A tryptophan sits on a strand of the target, a bacterial Fe-S hydro-lyase tartrate dehydratase beta-type catalytic domain-containing protein, amid a patch of valines, methionines and glycine-rich loops. Facing it is a helical minibinder of 63 residues.

Target sequence: MNPKKIYTPLDKETILSLNAGDKVFLSGVVYTLRDAAHKRLVELYDSHCPTKGKEEKNLLDISGQIVYYTGLTPLLQNGHSGAAGPTTSIRMDKYTPRLLDAGMVGMIGKGPRGLDVVRSIRDHQSIYFVTVGGAGAFLAQRIKKVEIVAFEDLGCEAVYRLSVEDFPLWVGVDSRGKTMWDTMLG

Starting binder: QEYEETMEELEELAEESDEEGAMLIQMMMDFLRFLREYIGIDLDAEILERIMEKYMEMIERYQ

Structure prediction before any mutation:
Amino acid sequence: MNPKKIYTPLDKETILSLNAGDKVFLSGVVYTLRDAAHKRLVELYDSHCPTKGKEEKNLLDISGQIVYYTGLTPLLQNGHSGAAGPTTSIRMDKYTPRLLDAGMVGMIGKGPRGLDVVRSIRDHQSIYFVTVGGAGAFLAQRIKKVEIVAFEDLGCEAVYRLSVEDFPLWVGVDSRGKTMWDTMLG
Amino acid sequence: QEYEETMEELEELAEESDEEGAMLIQMMMDFLRFLREYIGIDLDAEILERIMEKYMEMIERYQ
Repeated sequence: MNPKKIYTPLDKETILSLNAGDKVFLSGVVYTLRDAAHKRLVELYDSHCPTKGKEEKNLLDISGQIVYYTGLTPLLQNGHSGAAGPTTSIRMDKYTPRLLDAGMVGMIGKGPRGLDVVRSIRDHQSIYFVTVGGAGAFLAQRIKKVEIVAFEDLGCEAVYRLSVEDFPLWVGVDSRGKTMWDTMLG
Repeated sequence: QEYEETMEELEELAEESDEEGAMLIQMMMDFLRFLREYIGIDLDAEILERIMEKYMEMIERYQ
């Protein structure tokens, strides 16, 4: 069975068609957010109206976007990969419902999510993909362009826009709130 | 301890596997960590074996 190829921006038809446990290859644009960037973005959203021009210049808009829970380091020549795989997604759970409210449509991380996030994913008809931290060099080959777009002072935890090609993912939580782990305990 | 021995064996297996196989093994390890550390389940040998069997069944769907 060949994995489904999907392209950003993900439309609702595509999101609704994916089932927990499916393997996909993602091409297009994703944004990196780790712990510090999540905290700052949620604080900014909570304190501002993001539709005004002044706030628009200073505020990242994640509506319609996929967020990848990673920091970036550059690849080093000859065998010392600087690419970081995703961090443990459950650490972002406290921020996730707020970002889904703001229009985030998908997430990429590692490991399961807590029940509140699974319900929020279902309620927003969004999607959570998983990949792995130990495959950083492999994943780095699928990243074709890197642009810093926000929170430059955070260094490797700054927000980067990535262009990816055939980035390997599994659906961890689908838009119905089913998870790839639901049957693992019997 | 069974859990720590199992995690070490999985880590070694991932190192011996191709890239996709290593990714799948690491995803299983992430789930086991979630169960132990976040949910608080005692992962004895029987539970570990059952989880690994179910995970392998899921993987077969991607052939």

The binder's second helix lies across that tryptophan, Trp170, and reaches from the target's Phe138 to its Ile90. The third helix covers the target's Met180, Met184 and Leu185. All structures and effects on binding here are computed, not measured, and reflect how a structure prediction model rates the interface.

## Candidate 1: Ile41Met

Swapping Ile41Met, in a binder loop, is predicted to diminish binding. Isoleucine only grazes the target's Leu185, yet with methionine the binder can no longer be placed reliably. So light a contact does little to explain the result. The starting design remains the current lead.

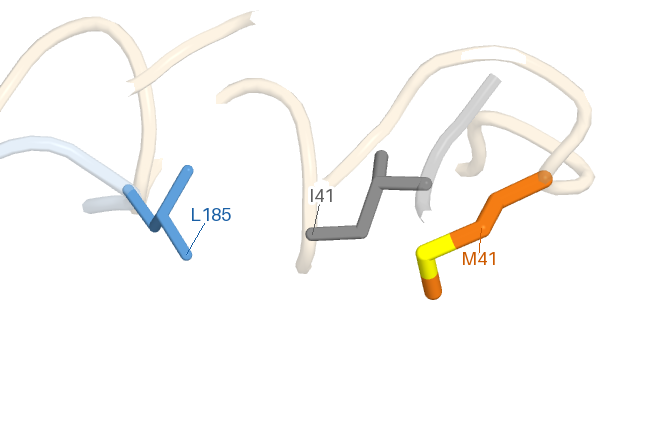
Ile41Met overlaid on the earlier pose near Leu185, with the old side chain gray, the new one orange and target residues blue. Each close-up shows one of several predicted models, with close polar atoms joined by dashes; the text goes by what most predictions agree on, which may be fewer bonds.

## Candidate 2: Glu19Ile and Tyr62Gln

The pair Glu19Ile and Tyr62Gln is far superior by the score and becomes the current lead. On the second helix, position 19 rests against the target's Phe138 before and after, and a nonpolar isoleucine plausibly suits that ring better than a charged glutamate.

On the third helix, Tyr62 lies against the target's Gly21 and Asp22 and hydrogen-bonds to their backbone, while glutamine keeps just the bond to Gly21. The binder's Met23 also loses touch with the target's Pro168. Since the swaps arrive together, neither can claim the gain alone.

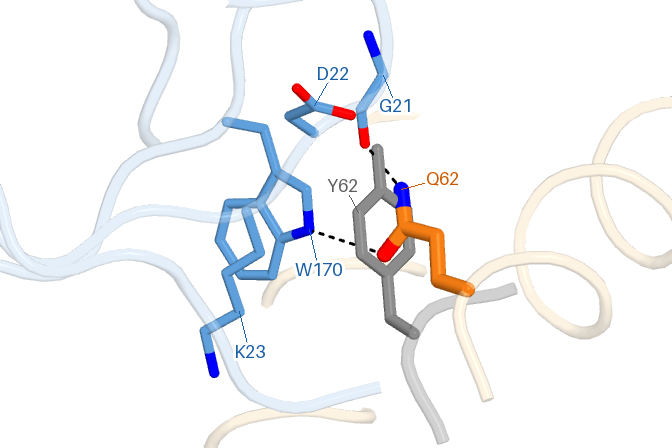
Tyr62Gln beside the target's Gly21, Asp22, Lys23 and Trp170.

## Candidate 3: Met27Glu

Met27Glu, in the middle of the second helix, is predicted to diminish binding sharply and is dropped. Methionine nestles among the target's Val130, Val132, Trp170 and Met180, whereas the glutamate variant has no dependable placement. Burying a charge among these oily side chains is probably too costly.

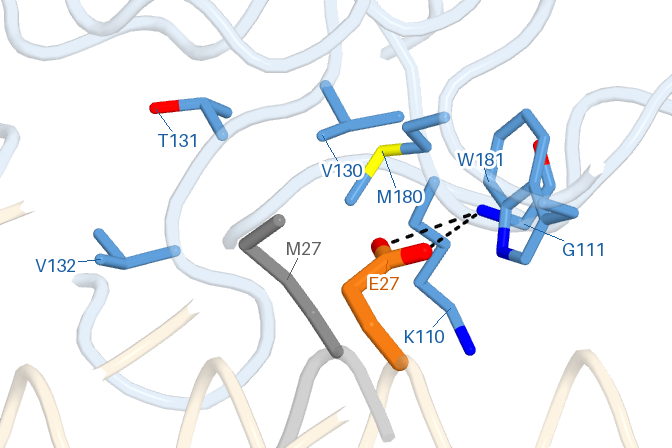
Met27Glu with the target's Val130, Val132, Met180 and Trp181.

## Candidate 4: Gln26Leu

Gln26Leu, on the second helix, is inferior by the score, so glutamine stays. It touches the target's Val132 and hydrogen-bonds to the backbone of Gly134. Leucine touches both residues, but its side chain cannot form that bond, and nonpolar contact seems a poor substitute.

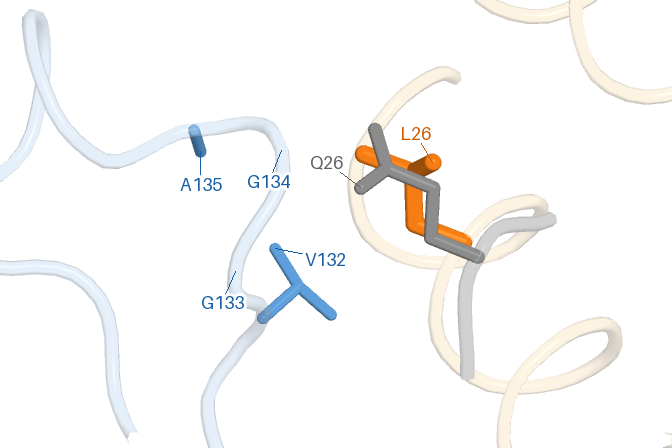
Gln26Leu next to the target's Val132, Gly133, Gly134 and Ala135.

## Candidate 5: Tyr55Lys

On the third helix, Tyr55Lys is predicted to diminish binding and is set aside. The tyrosine ring leans on the target's Met184, which lysine hardly reaches. Elsewhere, the binder's Met23 and Leu35 lose contact with the target's Phe138 and Leu185, respectively. The broad ring may help seat the binder as a whole.

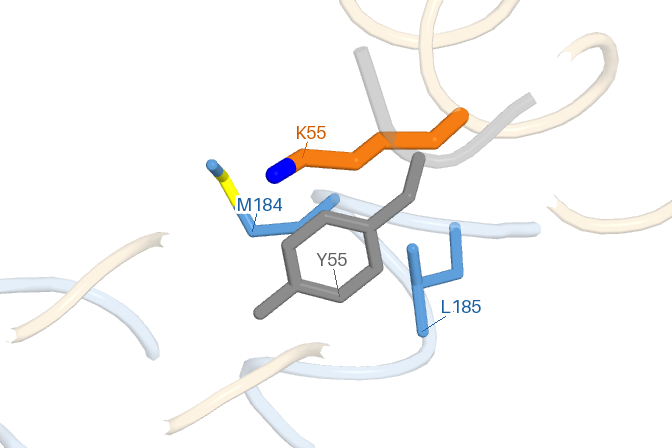
Tyr55Lys near the target's Met184 and Leu185, with the old binder overlaid on the new pose.

## Candidate 6: Gln26Glu

Gln26Glu is predicted to boost binding and joins the current lead. Glutamate preserves the contact with the target's Val132 and the hydrogen bond to the Gly134 backbone, and it also bonds to the backbone of Gly133. A carboxylate can accept hydrogen bonds from neighboring backbone NH groups, which likely makes it a better match for this glycine loop than an amide.

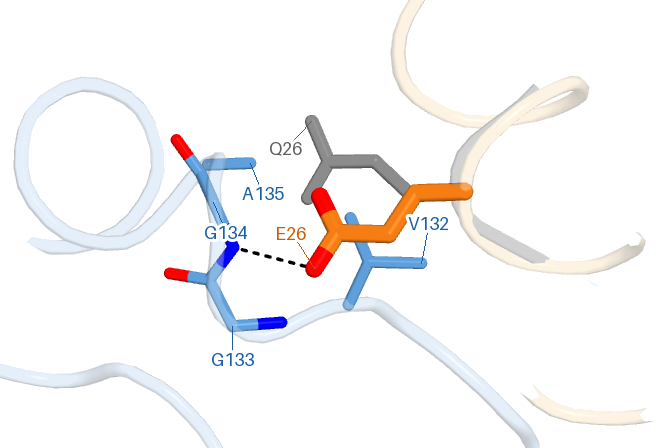
Gln26Glu alongside the target's Val132, Gly133, Gly134 and Ala135.

## Candidate 7: Met27Trp and Asp30Tyr

Together, Met27Trp and Asp30Tyr are far inferior by the score, and neither is kept. In the current lead's second helix, Met27 fits against the target's Val130, Val132 and Trp170, while Asp30 skims the surface around Lys110 and Pro112. With both enlarged, the model cannot settle on a bound arrangement. Crowding is a reasonable guess, though either ring could be responsible.

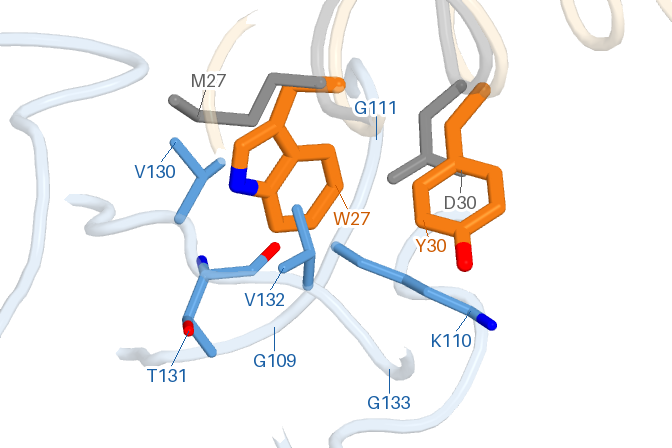
Met27Trp and Asp30Tyr overlaid on the earlier pose, near the target's Lys110, Gly111, Val130 and Val132.

## Candidate 8: Met27Gln

Met27Gln is predicted to diminish binding greatly, so methionine stays. Its contacts with the target's Val130, Val132 and Trp170 give way to an uncertain complex. Glutamine is neutral and close to methionine in size, which suggests that this pocket disfavors polar groups even when they carry no charge.

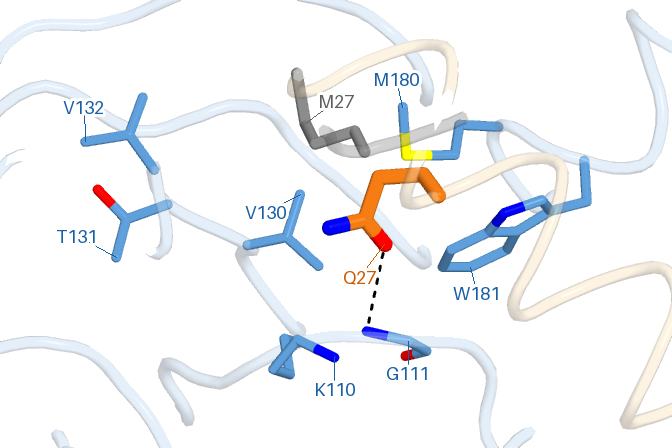
Met27Gln among the target's Val130, Val132, Met180 and Trp181.

## Candidate 9: Met58Phe

Met58Phe, on the third helix, is superior by the score and is carried forward. Phenylalanine retains methionine's contacts with the target's Met180 and Met184 and extends to Gly21. The binder's Met27 also regains contact with Met180. The rigid ring appears to fill this nonpolar corner more completely.

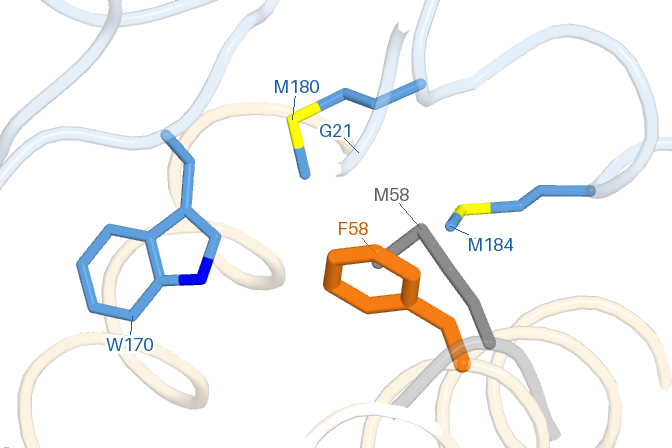
Met58Phe with the target's Gly21, Trp170, Met180 and Met184.

## Candidate 10: Glu20Ala and Met23Glu

Combining Glu20Ala and Met23Glu on the second helix is predicted to diminish binding severely, and the current lead stands. Glu20 forms a salt bridge with the target's Lys23 and lies against Trp170. Met23 sits among the target's Val132, Ala135, Phe138 and Trp170. The variant yields no trustworthy pose, which could reflect the missing salt bridge, a charge in a hydrophobic patch, or both.

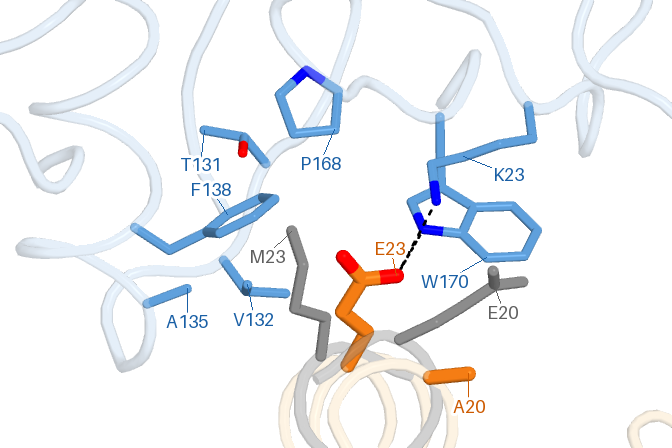
Glu20Ala and Met23Glu near the target's Lys23, Val132, Phe138 and Trp170.

## Candidate 11: Lys54Arg

Lys54Arg, on the third helix, is about level by the score and is not adopted. Both side chains rest on the target's Met184. Each offers a long stem and a positive tip, so they probably do much the same job.

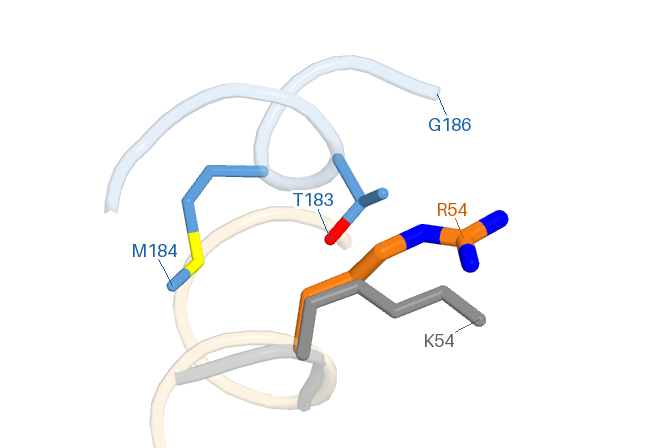
Lys54Arg beside the target's Thr183, Met184 and Gly186.

## Candidate 12: Glu20Gln

Glu20Gln is far inferior by the score, so glutamate is retained. Glutamine has nearly the same shape to offer the target's Lys23 and Trp170, but it cannot form the salt bridge, and the binder's position becomes doubtful. This single swap points to the negative charge as the important feature, which would also fit the result for the pair containing Glu20Ala.

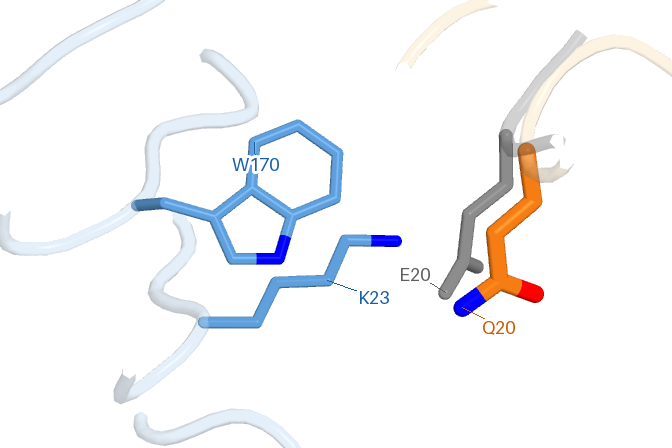
Glu20Gln overlaid on the earlier pose, with the target's Lys23 and Trp170.

## Candidate 13: Glu8Ala

Glu8Ala, on the first helix, leaves predicted binding essentially unchanged and is not taken up. Neither residue makes lasting contact with the target, which is presumably why removing this charge matters so little.

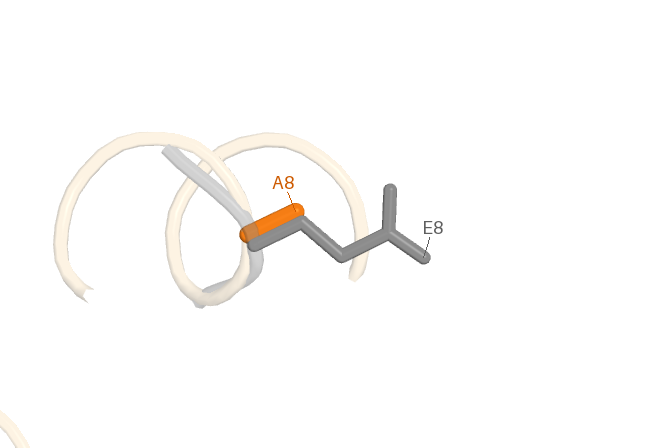
Glu8Ala, with no target residue near enough to draw.

## Candidate 14: Leu24Phe

Leu24Phe, on the second helix, is predicted to diminish binding by a wide margin, and leucine stays. Both residues touch the target's Trp170, but the swap disturbs their neighbors. The binder's Glu20 parts from Trp170, its Met23 from the target's Phe138, and its Met27 from the target's Met180. The larger ring may prop the helix away from the surface.

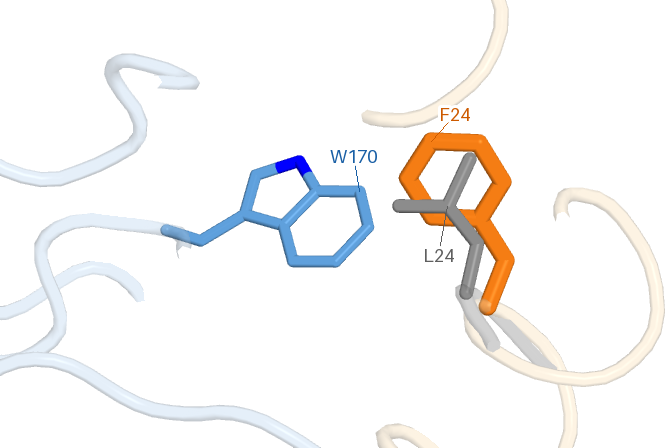
Leu24Phe against the target's Trp170.

## Candidate 15: Glu26Val

Glu26Val is far inferior by the score and is discarded. Glutamate touches the target's Val132 and bonds to the backbone of Gly133 and Gly134, while the valine variant finds no convincing placement. Like leucine earlier, valine has no side-chain group for hydrogen bonding, which is the likely problem. Its short, branched shape is also less favorable in a helix.

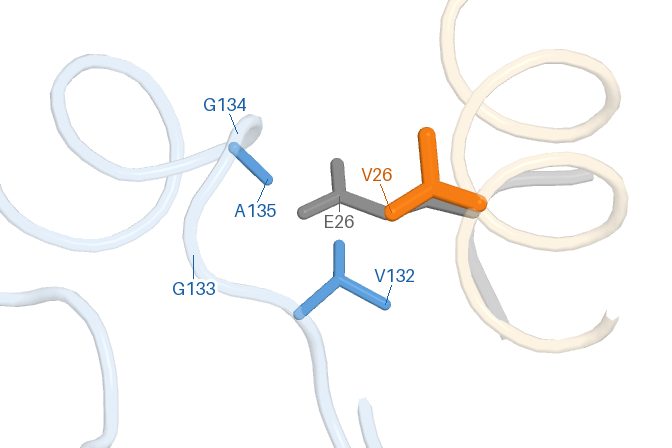
Glu26Val overlaid on the earlier pose, near the target's Val132, Gly133, Gly134 and Ala135.

## What this target asks of a binder

The best design carries Glu19Ile, Gln26Glu, Met58Phe and Tyr62Gln, and it is far superior to the start by the score, with a confidently predicted interface.

Final binder: QEYEETMEELEELAEESDIEGAMLIEMMMDFLRFLREYIGIDLDAEILERIMEKYMEFIERQQ

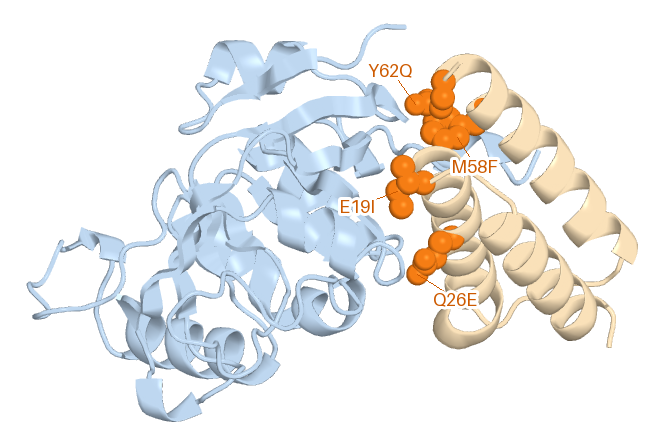
The final complex, with the target pale blue, the binder pale orange and the side chains that differ from the start as orange spheres.

The predictions favor a closely fitted nonpolar center on the second helix, with Met23, Leu24 and Met27 gathered around the target's Trp170 and nearby valines. Acidic anchors flank it: Glu20 pairs with the target's Lys23, and Glu26 meets the backbone of Gly133 and Gly134. On the third helix, aromatic rings at 55 and 58 are favored over the target's Met180 and Met184.

Ile19 and Gln62 are supported only as a pair. In the final model, the first touches the target's Phe138, and the second hydrogen-bonds to its Gly21 and Trp170. The binder's Phe31, Phe34, Leu35, Tyr38 and Ile51 extend the hydrophobic face, though no swap tests them.

The predictions argue against a polar residue at 27, phenylalanine at 24, loss of the charge at 20, a nonpolar residue at 26, lysine at 55 and, for unclear reasons, methionine at 41. A charge at 23 and large rings at 27 and 30 also look risky, but that evidence comes only from paired swaps.